User: The target is a DUF7079 domain-containing protein from Burkholderiaceae.

Target sequence: MGHQIDQQARERIWTTMAEFFVDNRIDYDYQASKICVYPSKELKKIFFREVAPVCGPNALTAAPPIWLSFDDQTVIDEVRKLLLKRDASAFFRLRHELSVLYLRMTLNGIWQEVEKAITRQRGRATCA

Starting nanobody, numbered sequentially: EVQLVESGGGLVQAGGSLRLSCVASGISVRNAPLAWYRQPPGNERDWVATIIFDLLLYADSVKGRFTVSRDNAKNTLYLQMNSLEPEDTATYYCWDVIRDIWGQGTLVTVSS

A model of the two together, with the target as the first chain:
Amino acid sequence: MGHQIDQQARERIWTTMAEFFVDNRIDYDYQASKICVYPSKELKKIFFREVAPVCGPNALTAAPPIWLSFDDQTVIDEVRKLLLKRDASAFFRLRHELSVLYLRMTLNGIWQEVEKAITRQRGRATCA
Amino acid sequence: EVQLVESGGGLVQAGGSLRLSCVASGISVRNAPLAWYRQPPGNERDWVATIIFDLLLYADSVKGRFTVSRDNAKNTLYLQMNSLEPEDTATYYCWDVIRDIWGQGTLVTVSS
Repeated sequence: MGHQIDQQARERIWTTMAEFFVDNRIDYDYQASKICVYPSKELKKIFFREVAPVCGPNALTAAPPIWLSFDDQTVIDEVRKLLLKRDASAFFRLRHELSVLYLRMTLNGIWQEVEKAITRQRGRATCA
Repeated sequence: EVQLVESGGGLVQAGGSLRLSCVASGISVRNAPLAWYRQPPGNERDWVATIIFDLLLYADSVKGRFTVSRDNAKNTLYLQMNSLEPEDTATYYCWDVIRDIWGQGTLVTVSS
């Protein structure tokens, strides 16, 4: 028993988390309610190591692109591609580790809001 | 659109100096993980240097001779190359680590 993260669950987490990187107002409680059944430690790993490398540059771009939402299949495809590249070569593995280091330093504020929202949803028993 | 444009390459005598520039657009160079690579004629790209935040890392072959810096006001990454050797002959590339974007390169030729 326990809330294991199979591939289908992982893809749902990916598309849910992508919504934290849009240029629009973010409903942290709504999105967190979809994922708060999973352990925060595992969610934090997925956030910084899988979703942020794909979606985080949108939040860090100096030019003002307007991203109102991410297409779910595009997010899934791009995360899969990233992870395959990481596993395929030492060069892309090093690139991935440097990216994660940078993203942990620059996007921690978003994660803090996500973690607070996860805690609120668990306290309210509104995890889907 | 994110672009990196290198310049400053040319022909220089051994022992000489050059400063390469990498001008970024569409991103800020402030704190960003950026790198210099070089591709000697007929060879693969070799790592030269990386800057991330205030951390500076250099390949052993260039330590003490090359210096990376950035000018946030000009949105530019620099590579100062001193005591150049013929083995430094290469096309030099600037690389945005998190976006996997390369510039088109600038050729440095060091004659003996």

Every structure and binding effect discussed here is computed rather than measured.

The first mutant is S28N, in the binder's CDR1, where serine grazes the target's A62. Does it represent an improvement in binding?

Expert: Yes, a large predicted improvement, and it becomes the incumbent. N28 has no steady target contact, but the binder's W47, T50 and L55 now pack against the target's L94, L98 and M105, respectively, while its V97 stops packing on the target's R95. The effect seems indirect, perhaps a shift in how the nanobody sits.

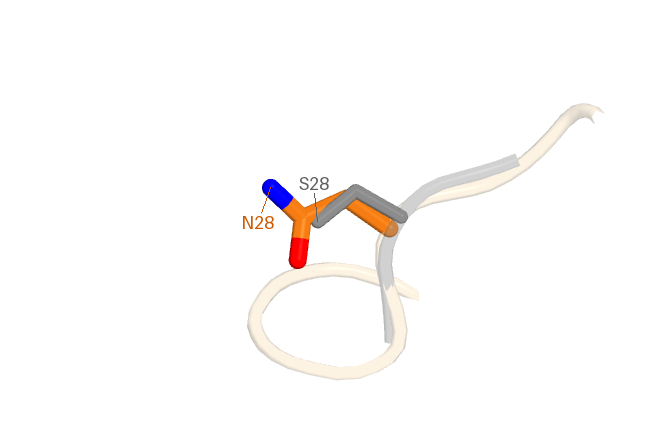
S28N, with no target residue near enough to draw; close-ups show old side chains in gray, new ones in orange and target residues in blue. In every panel, a dashed line is a polar contact in that particular model; the text counts only contacts that most of the models share.

User: The binder's W95, in CDR3, rests against the target's F91 and R95. Is W95F likely to strengthen binding?

Expert: No, it is predicted to be about neutral, so the incumbent stays. F95 keeps only the contact with the target's R95. The binder's V97 and I98 lose their backbone hydrogen bonds to that arginine, and its L55 leaves the target's M105, though V97 gains the target's S99. A smaller ring seems tolerable, but the contacts don't explain why these losses cost so little.

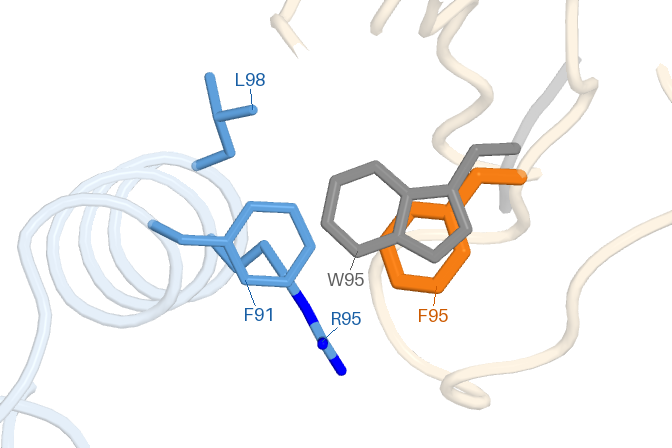
W95F beside the target's F91, R95 and L98.

User: In CDR3, the binder's R99 hydrogen-bonds to the backbone of the target's L60. Would you keep R99Y or drop it?

Expert: Drop it; predicted binding suffers badly, and no reliable pose emerges. A rigid, neutral ring may be unable to replace arginine's long, charged reach.

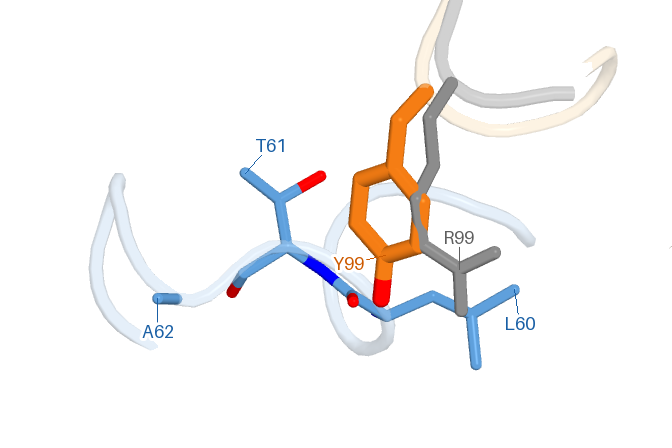
R99Y near the target's L60, T61 and A62.

User: Next come P33W, L55W and I98D together. The binder's P33 (CDR1) touches the target's Y102, and its L55 (CDR2) the target's M105. Its I98 (CDR3) lies against the target's P57, S99, Y102 and L103, with a backbone hydrogen bond to R95. Do these edits strengthen binding?

Expert: No, modelled binding gets much weaker, with no convincing docked arrangement. Two tryptophans could crowd the interface, and aspartate puts charge into largely nonpolar surroundings, but no single edit can be blamed.

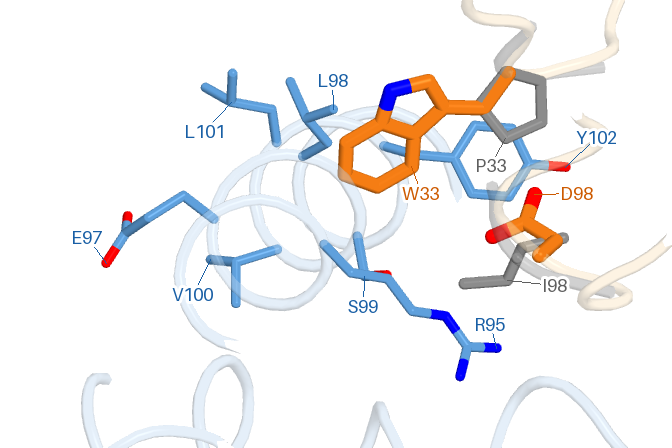
I98D and P33W along the target's helix from R95 to Y102.

User: Another mutant combines P33T, F53W and L57F. The binder's P33 meets the target's Y102. In CDR2, its F53 covers the target's Y102, M105 and T106, and its L57 brushes the target's L98 and L101. Does it attach better afterward?

Expert: No, it is predicted to attach far less well, and its placement is uncertain. Losing proline may loosen CDR1, or the larger side chains may not fit; the effects can't be separated.

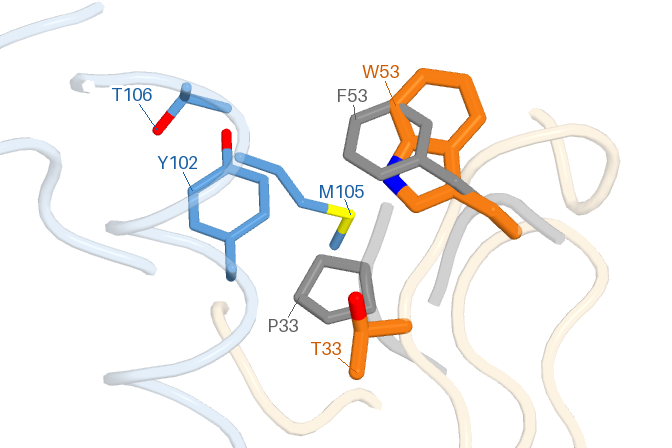
F53W and P33T with the target's Y102, M105 and T106.

User: The binder's T50, in CDR2, sits against the target's L98. Is T50F an improvement?

Expert: No, a large predicted regression, without a trustworthy pose. Phenylalanine suits leucine chemically, so the likelier problem is a ring too big for the space threonine fills.

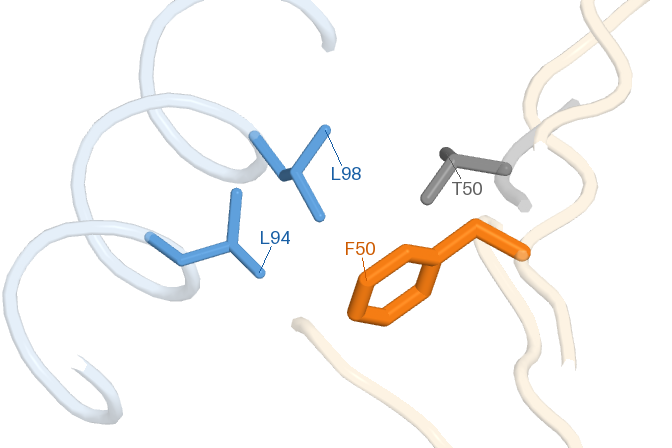
T50F facing the target's L94 and L98.

User: Consider I52L, F53Y and D100I. In CDR2, the binder's I52 contacts the target's L101, Y102 and M105, and its F53 the target's Y102, M105 and T106. In CDR3, its D100 packs and forms a salt bridge with the target's R95. Is this set likely to strengthen binding?

Expert: No, it is expected to weaken it greatly, and no dependable complex forms. Isoleucine cannot make the salt bridge, a plausible cost, but this mutant alone cannot clear or implicate either CDR2 edit.

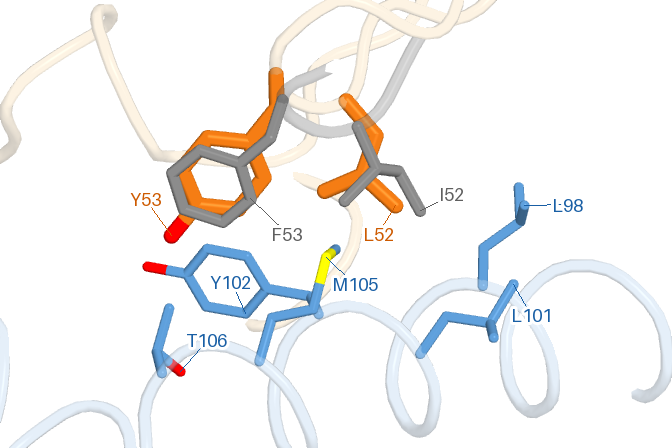
I52L and F53Y by the target's L98, L101, Y102, M105 and T106.

User: The binder's N31, in CDR1, only skims the target's Y102. Would you keep N31T?

Expert: Keep it; predicted binding improves, and this is the new incumbent. T31 touches the target's Y102 just as lightly, so contacts don't explain the gain. Threonine's branched side chain might steady the loop.

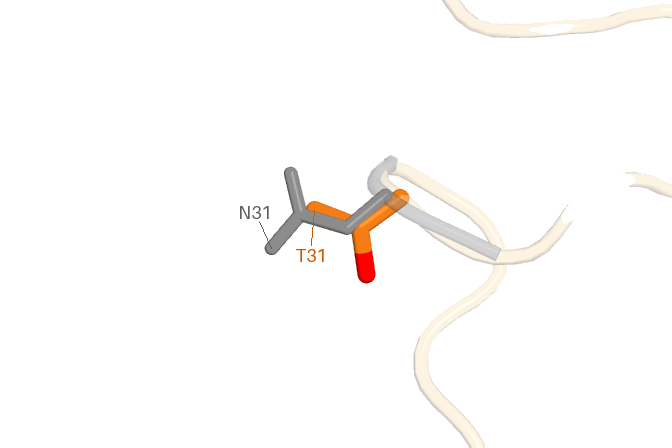
N31T, with no target residue close enough to appear.

User: Now take T31I, P33R and I98D. The binder's T31 grazes the target's Y102, and its P33 packs against it. Its I98 meets the target's N58, S99 and Y102, and bonds to R95 through its backbone. Do these edits strengthen binding?

Expert: No, computed binding is much weaker, with no settled pose. Charges replace two nonpolar side chains flanking the target's Y102, and burying them may be costly. As before, I98D comes with other edits, so its share is unknown.

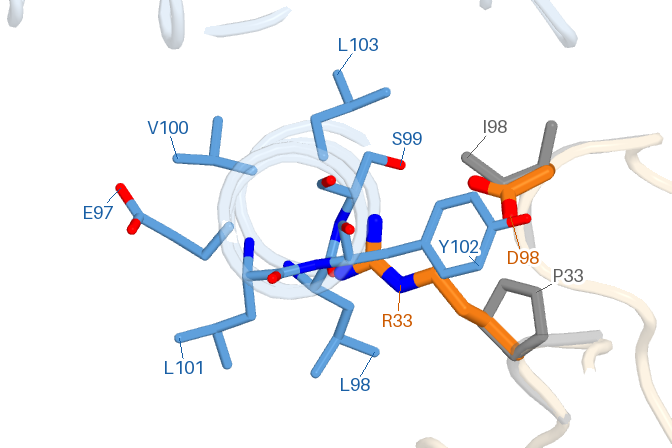
I98D and P33R alongside the target's E97 through L103.

User: The binder's F53 still lies across the target's Y102, M105 and T106. After F53A alone, does it attach better?

Expert: No, far less well in the prediction, which finds no secure placement. A methyl group probably cannot cover the surface that the aromatic ring buries.

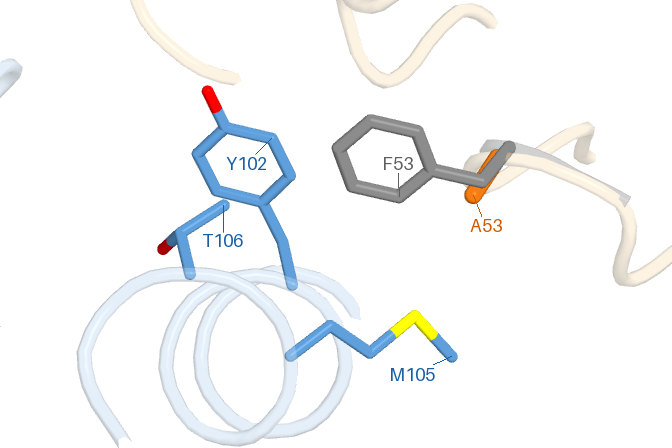
F53A opposite the target's Y102, M105 and T106.

User: What about F53Y, L55V and W95Y? The binder's F53 has those same partners, its L55 touches the target's M105, and its W95 the target's F91 and R95. Is this mutant an improvement?

Expert: Yes, a predicted improvement, and all three edits enter the incumbent. The binder's Y53 packs on the target's Y102 and M105 and hydrogen-bonds to T106, while its V55 retains M105. Its Y95 packs on the target's F91 and hydrogen-bonds to R95. The binder's I98 also gains the target's L103, though its Y37 and I52 lose the target's L94 and M105, respectively.

Tyrosine plausibly suits both sites because each offers a nonpolar surface beside a polar partner, but no edit earns the credit alone. F53Y is evidently tolerable here, which shifts suspicion for the earlier loss toward I52L or D100I.

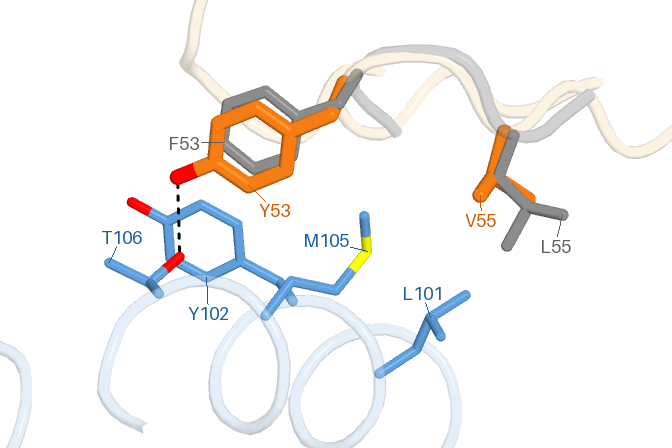
F53Y and L55V with the target's L101, Y102, M105 and T106.

User: In this incumbent, the binder's D100 rests against the target's R95. Is D100Q likely to strengthen binding?

Expert: No, it is predicted to weaken it sharply, leaving the pose unresolved. Although this incumbent shows no salt bridge there, a negative charge near arginine probably helps. Both glutamine and the earlier isoleucine remove it.

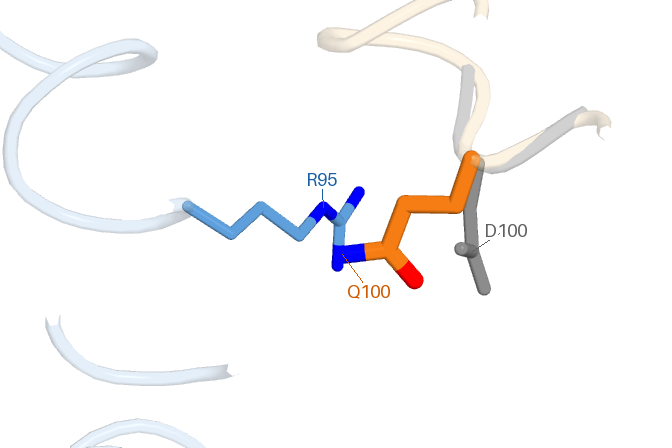
D100Q next to the target's R95.

User: Another set is I52L, Y53N and R99K. The binder's I52 contacts the target's L98, L101 and Y102. Its Y53 packs on the target's Y102 and M105 and bonds to T106, while its R99 now just brushes the target's R95. Keep or drop?

Expert: Drop it; predicted binding falls steeply, and no credible pose remains. Asparagine can hydrogen-bond but lacks the ring, which echoes F53A. The other two edits may contribute as well.

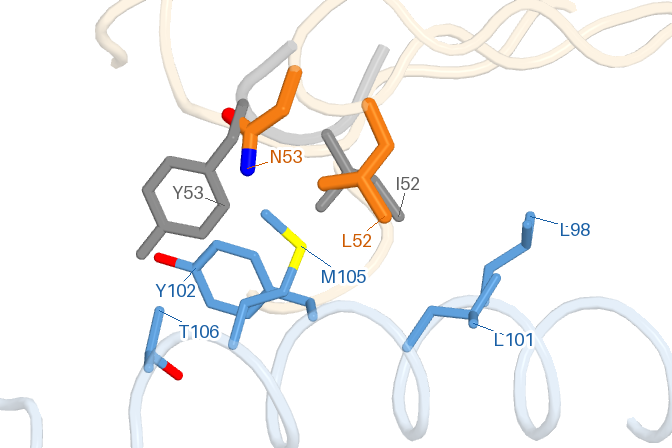
I52L and Y53N near the target's L98, L101, Y102, M105 and T106.

User: Does I52Q, at the binder position nestled among the target's L98, L101 and Y102, strengthen binding?

Expert: No, modelled binding gets far weaker, with no clear docking. A flexible, polar amide probably matches this hydrophobic patch poorly in both shape and chemistry.

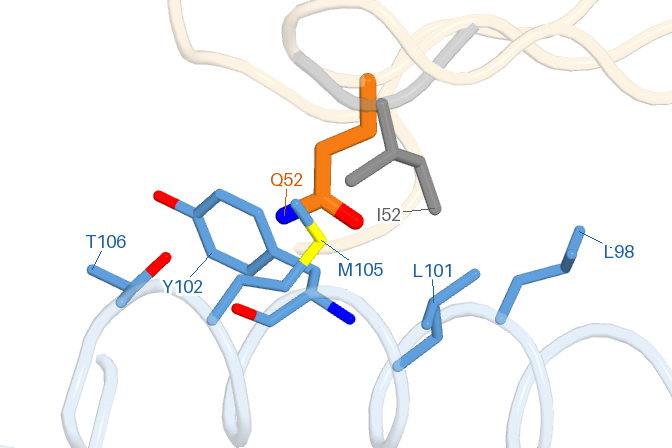
I52Q amid the target's L98, L101, Y102, M105 and T106.

User: The binder's I98 touches the target's P57, S99, Y102 and L103, and its backbone bonds to R95. Does it attach better after I98F?

Expert: No, about as before in the prediction, so the incumbent keeps isoleucine. F98 trades the target's S99 for L60 and preserves the other contacts, while the binder's V97 regains packing on the target's R95. This site seems to have room for a larger hydrophobic group without rewarding it.

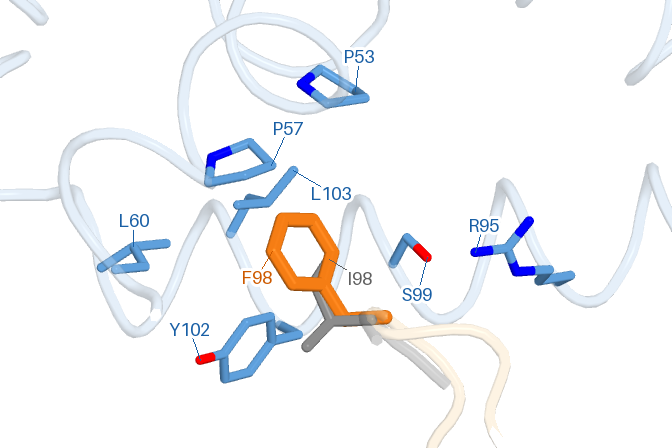
I98F among the target's P53, P57, L60, R95, S99, Y102 and L103.

User: Is I52L by itself an improvement? The binder's isoleucine still packs against the target's L98, L101 and Y102.

Expert: No, a large predicted regression, again without a reliable pose. Leucine has the same size and similar hydrophobicity but branches farther from the backbone, so shape probably matters. This edit might account for the losses in both earlier mutants containing it, weakening the case against their other edits.

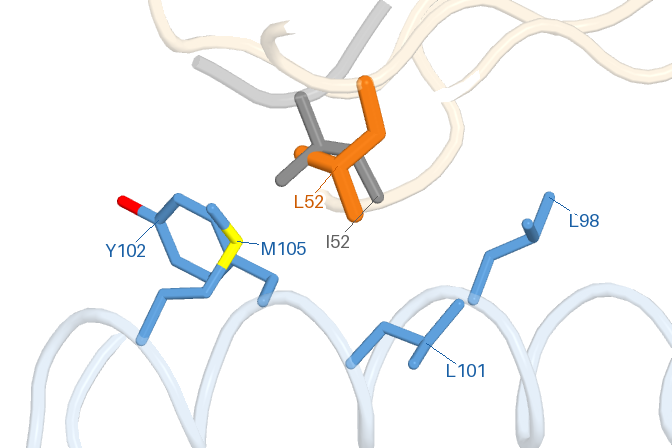
I52L against the target's L98, L101, Y102 and M105.

User: The binder's R99 makes only glancing contact with the target's R95. Is R99G likely to strengthen binding?

Expert: No, it is expected to weaken it greatly. G99 still grazes the target's R95, but the binder's Y53 loses its hydrogen bond to the target's T106, and its I98 loses the target's L103. Since tyrosine also fares badly here, arginine may help hold CDR3 in shape despite touching so little.

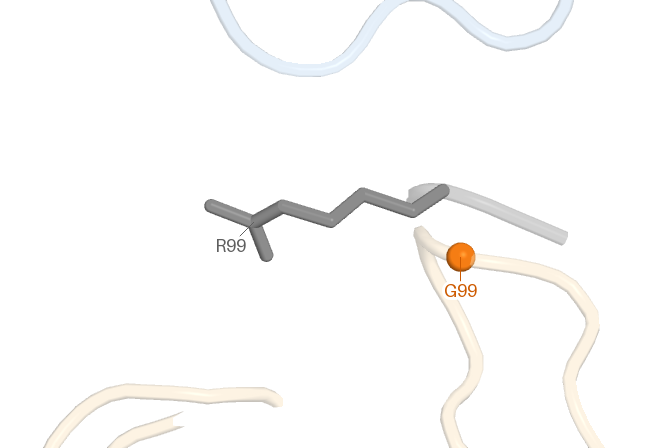
R99G, with no target residue within drawing range.

User: Which design is best overall, and what does this target want?

Expert: The incumbent carrying S28N, N31T, F53Y, L55V and W95Y, which is predicted to bind far better than the start, with a confidently modelled interface.

Its sequence: EVQLVESGGGLVQAGGSLRLSCVASGINVRTAPLAWYRQPPGNERDWVATIIYDVLLYADSVKGRFTVSRDNAKNTLYLQMNSLEPEDTATYYCYDVIRDIWGQGTLVTVSS

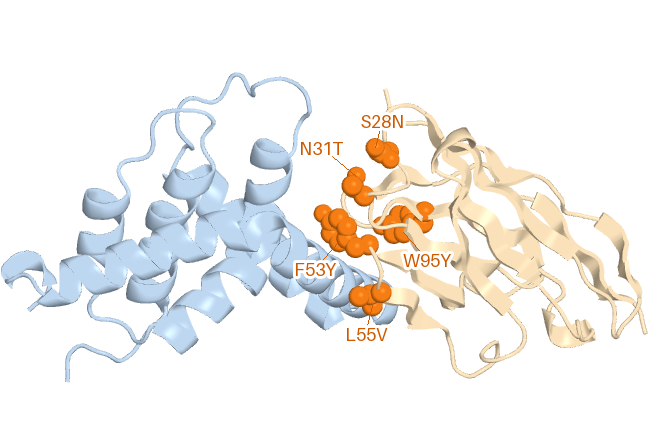
The whole final complex, with the target in pale blue, the binder in pale orange and side chains that differ from the start as orange spheres.

The predictions favor covering the target's largely hydrophobic helical face from F91 to T106. At one end, the binder's Y37, Y95 and W102 surround the target's F91, and its W47 meets L94. In the middle, they favor a small side chain at binder position 50 and specifically isoleucine at 52, both against the target's L98. At the other end, they favor an aromatic ring at binder position 53 over the target's Y102 and M105, with the binder's P33 and V55 alongside.

Binder position 98 accepts either isoleucine or phenylalanine. The target's R95 is the polar focus, hydrogen-bonding to the binder's Y95 and the backbone of its V97 and I98, with the binder's D100 close by. The binder's N28, T31 and R99 are favored despite little or no direct contact.

The predictions disfavor bulk at binder position 50, leucine or glutamine at 52, removing the ring at 53, and replacing R99 or D100. Charges at 33 and 98 also look unpromising, though that evidence comes only from combined edits.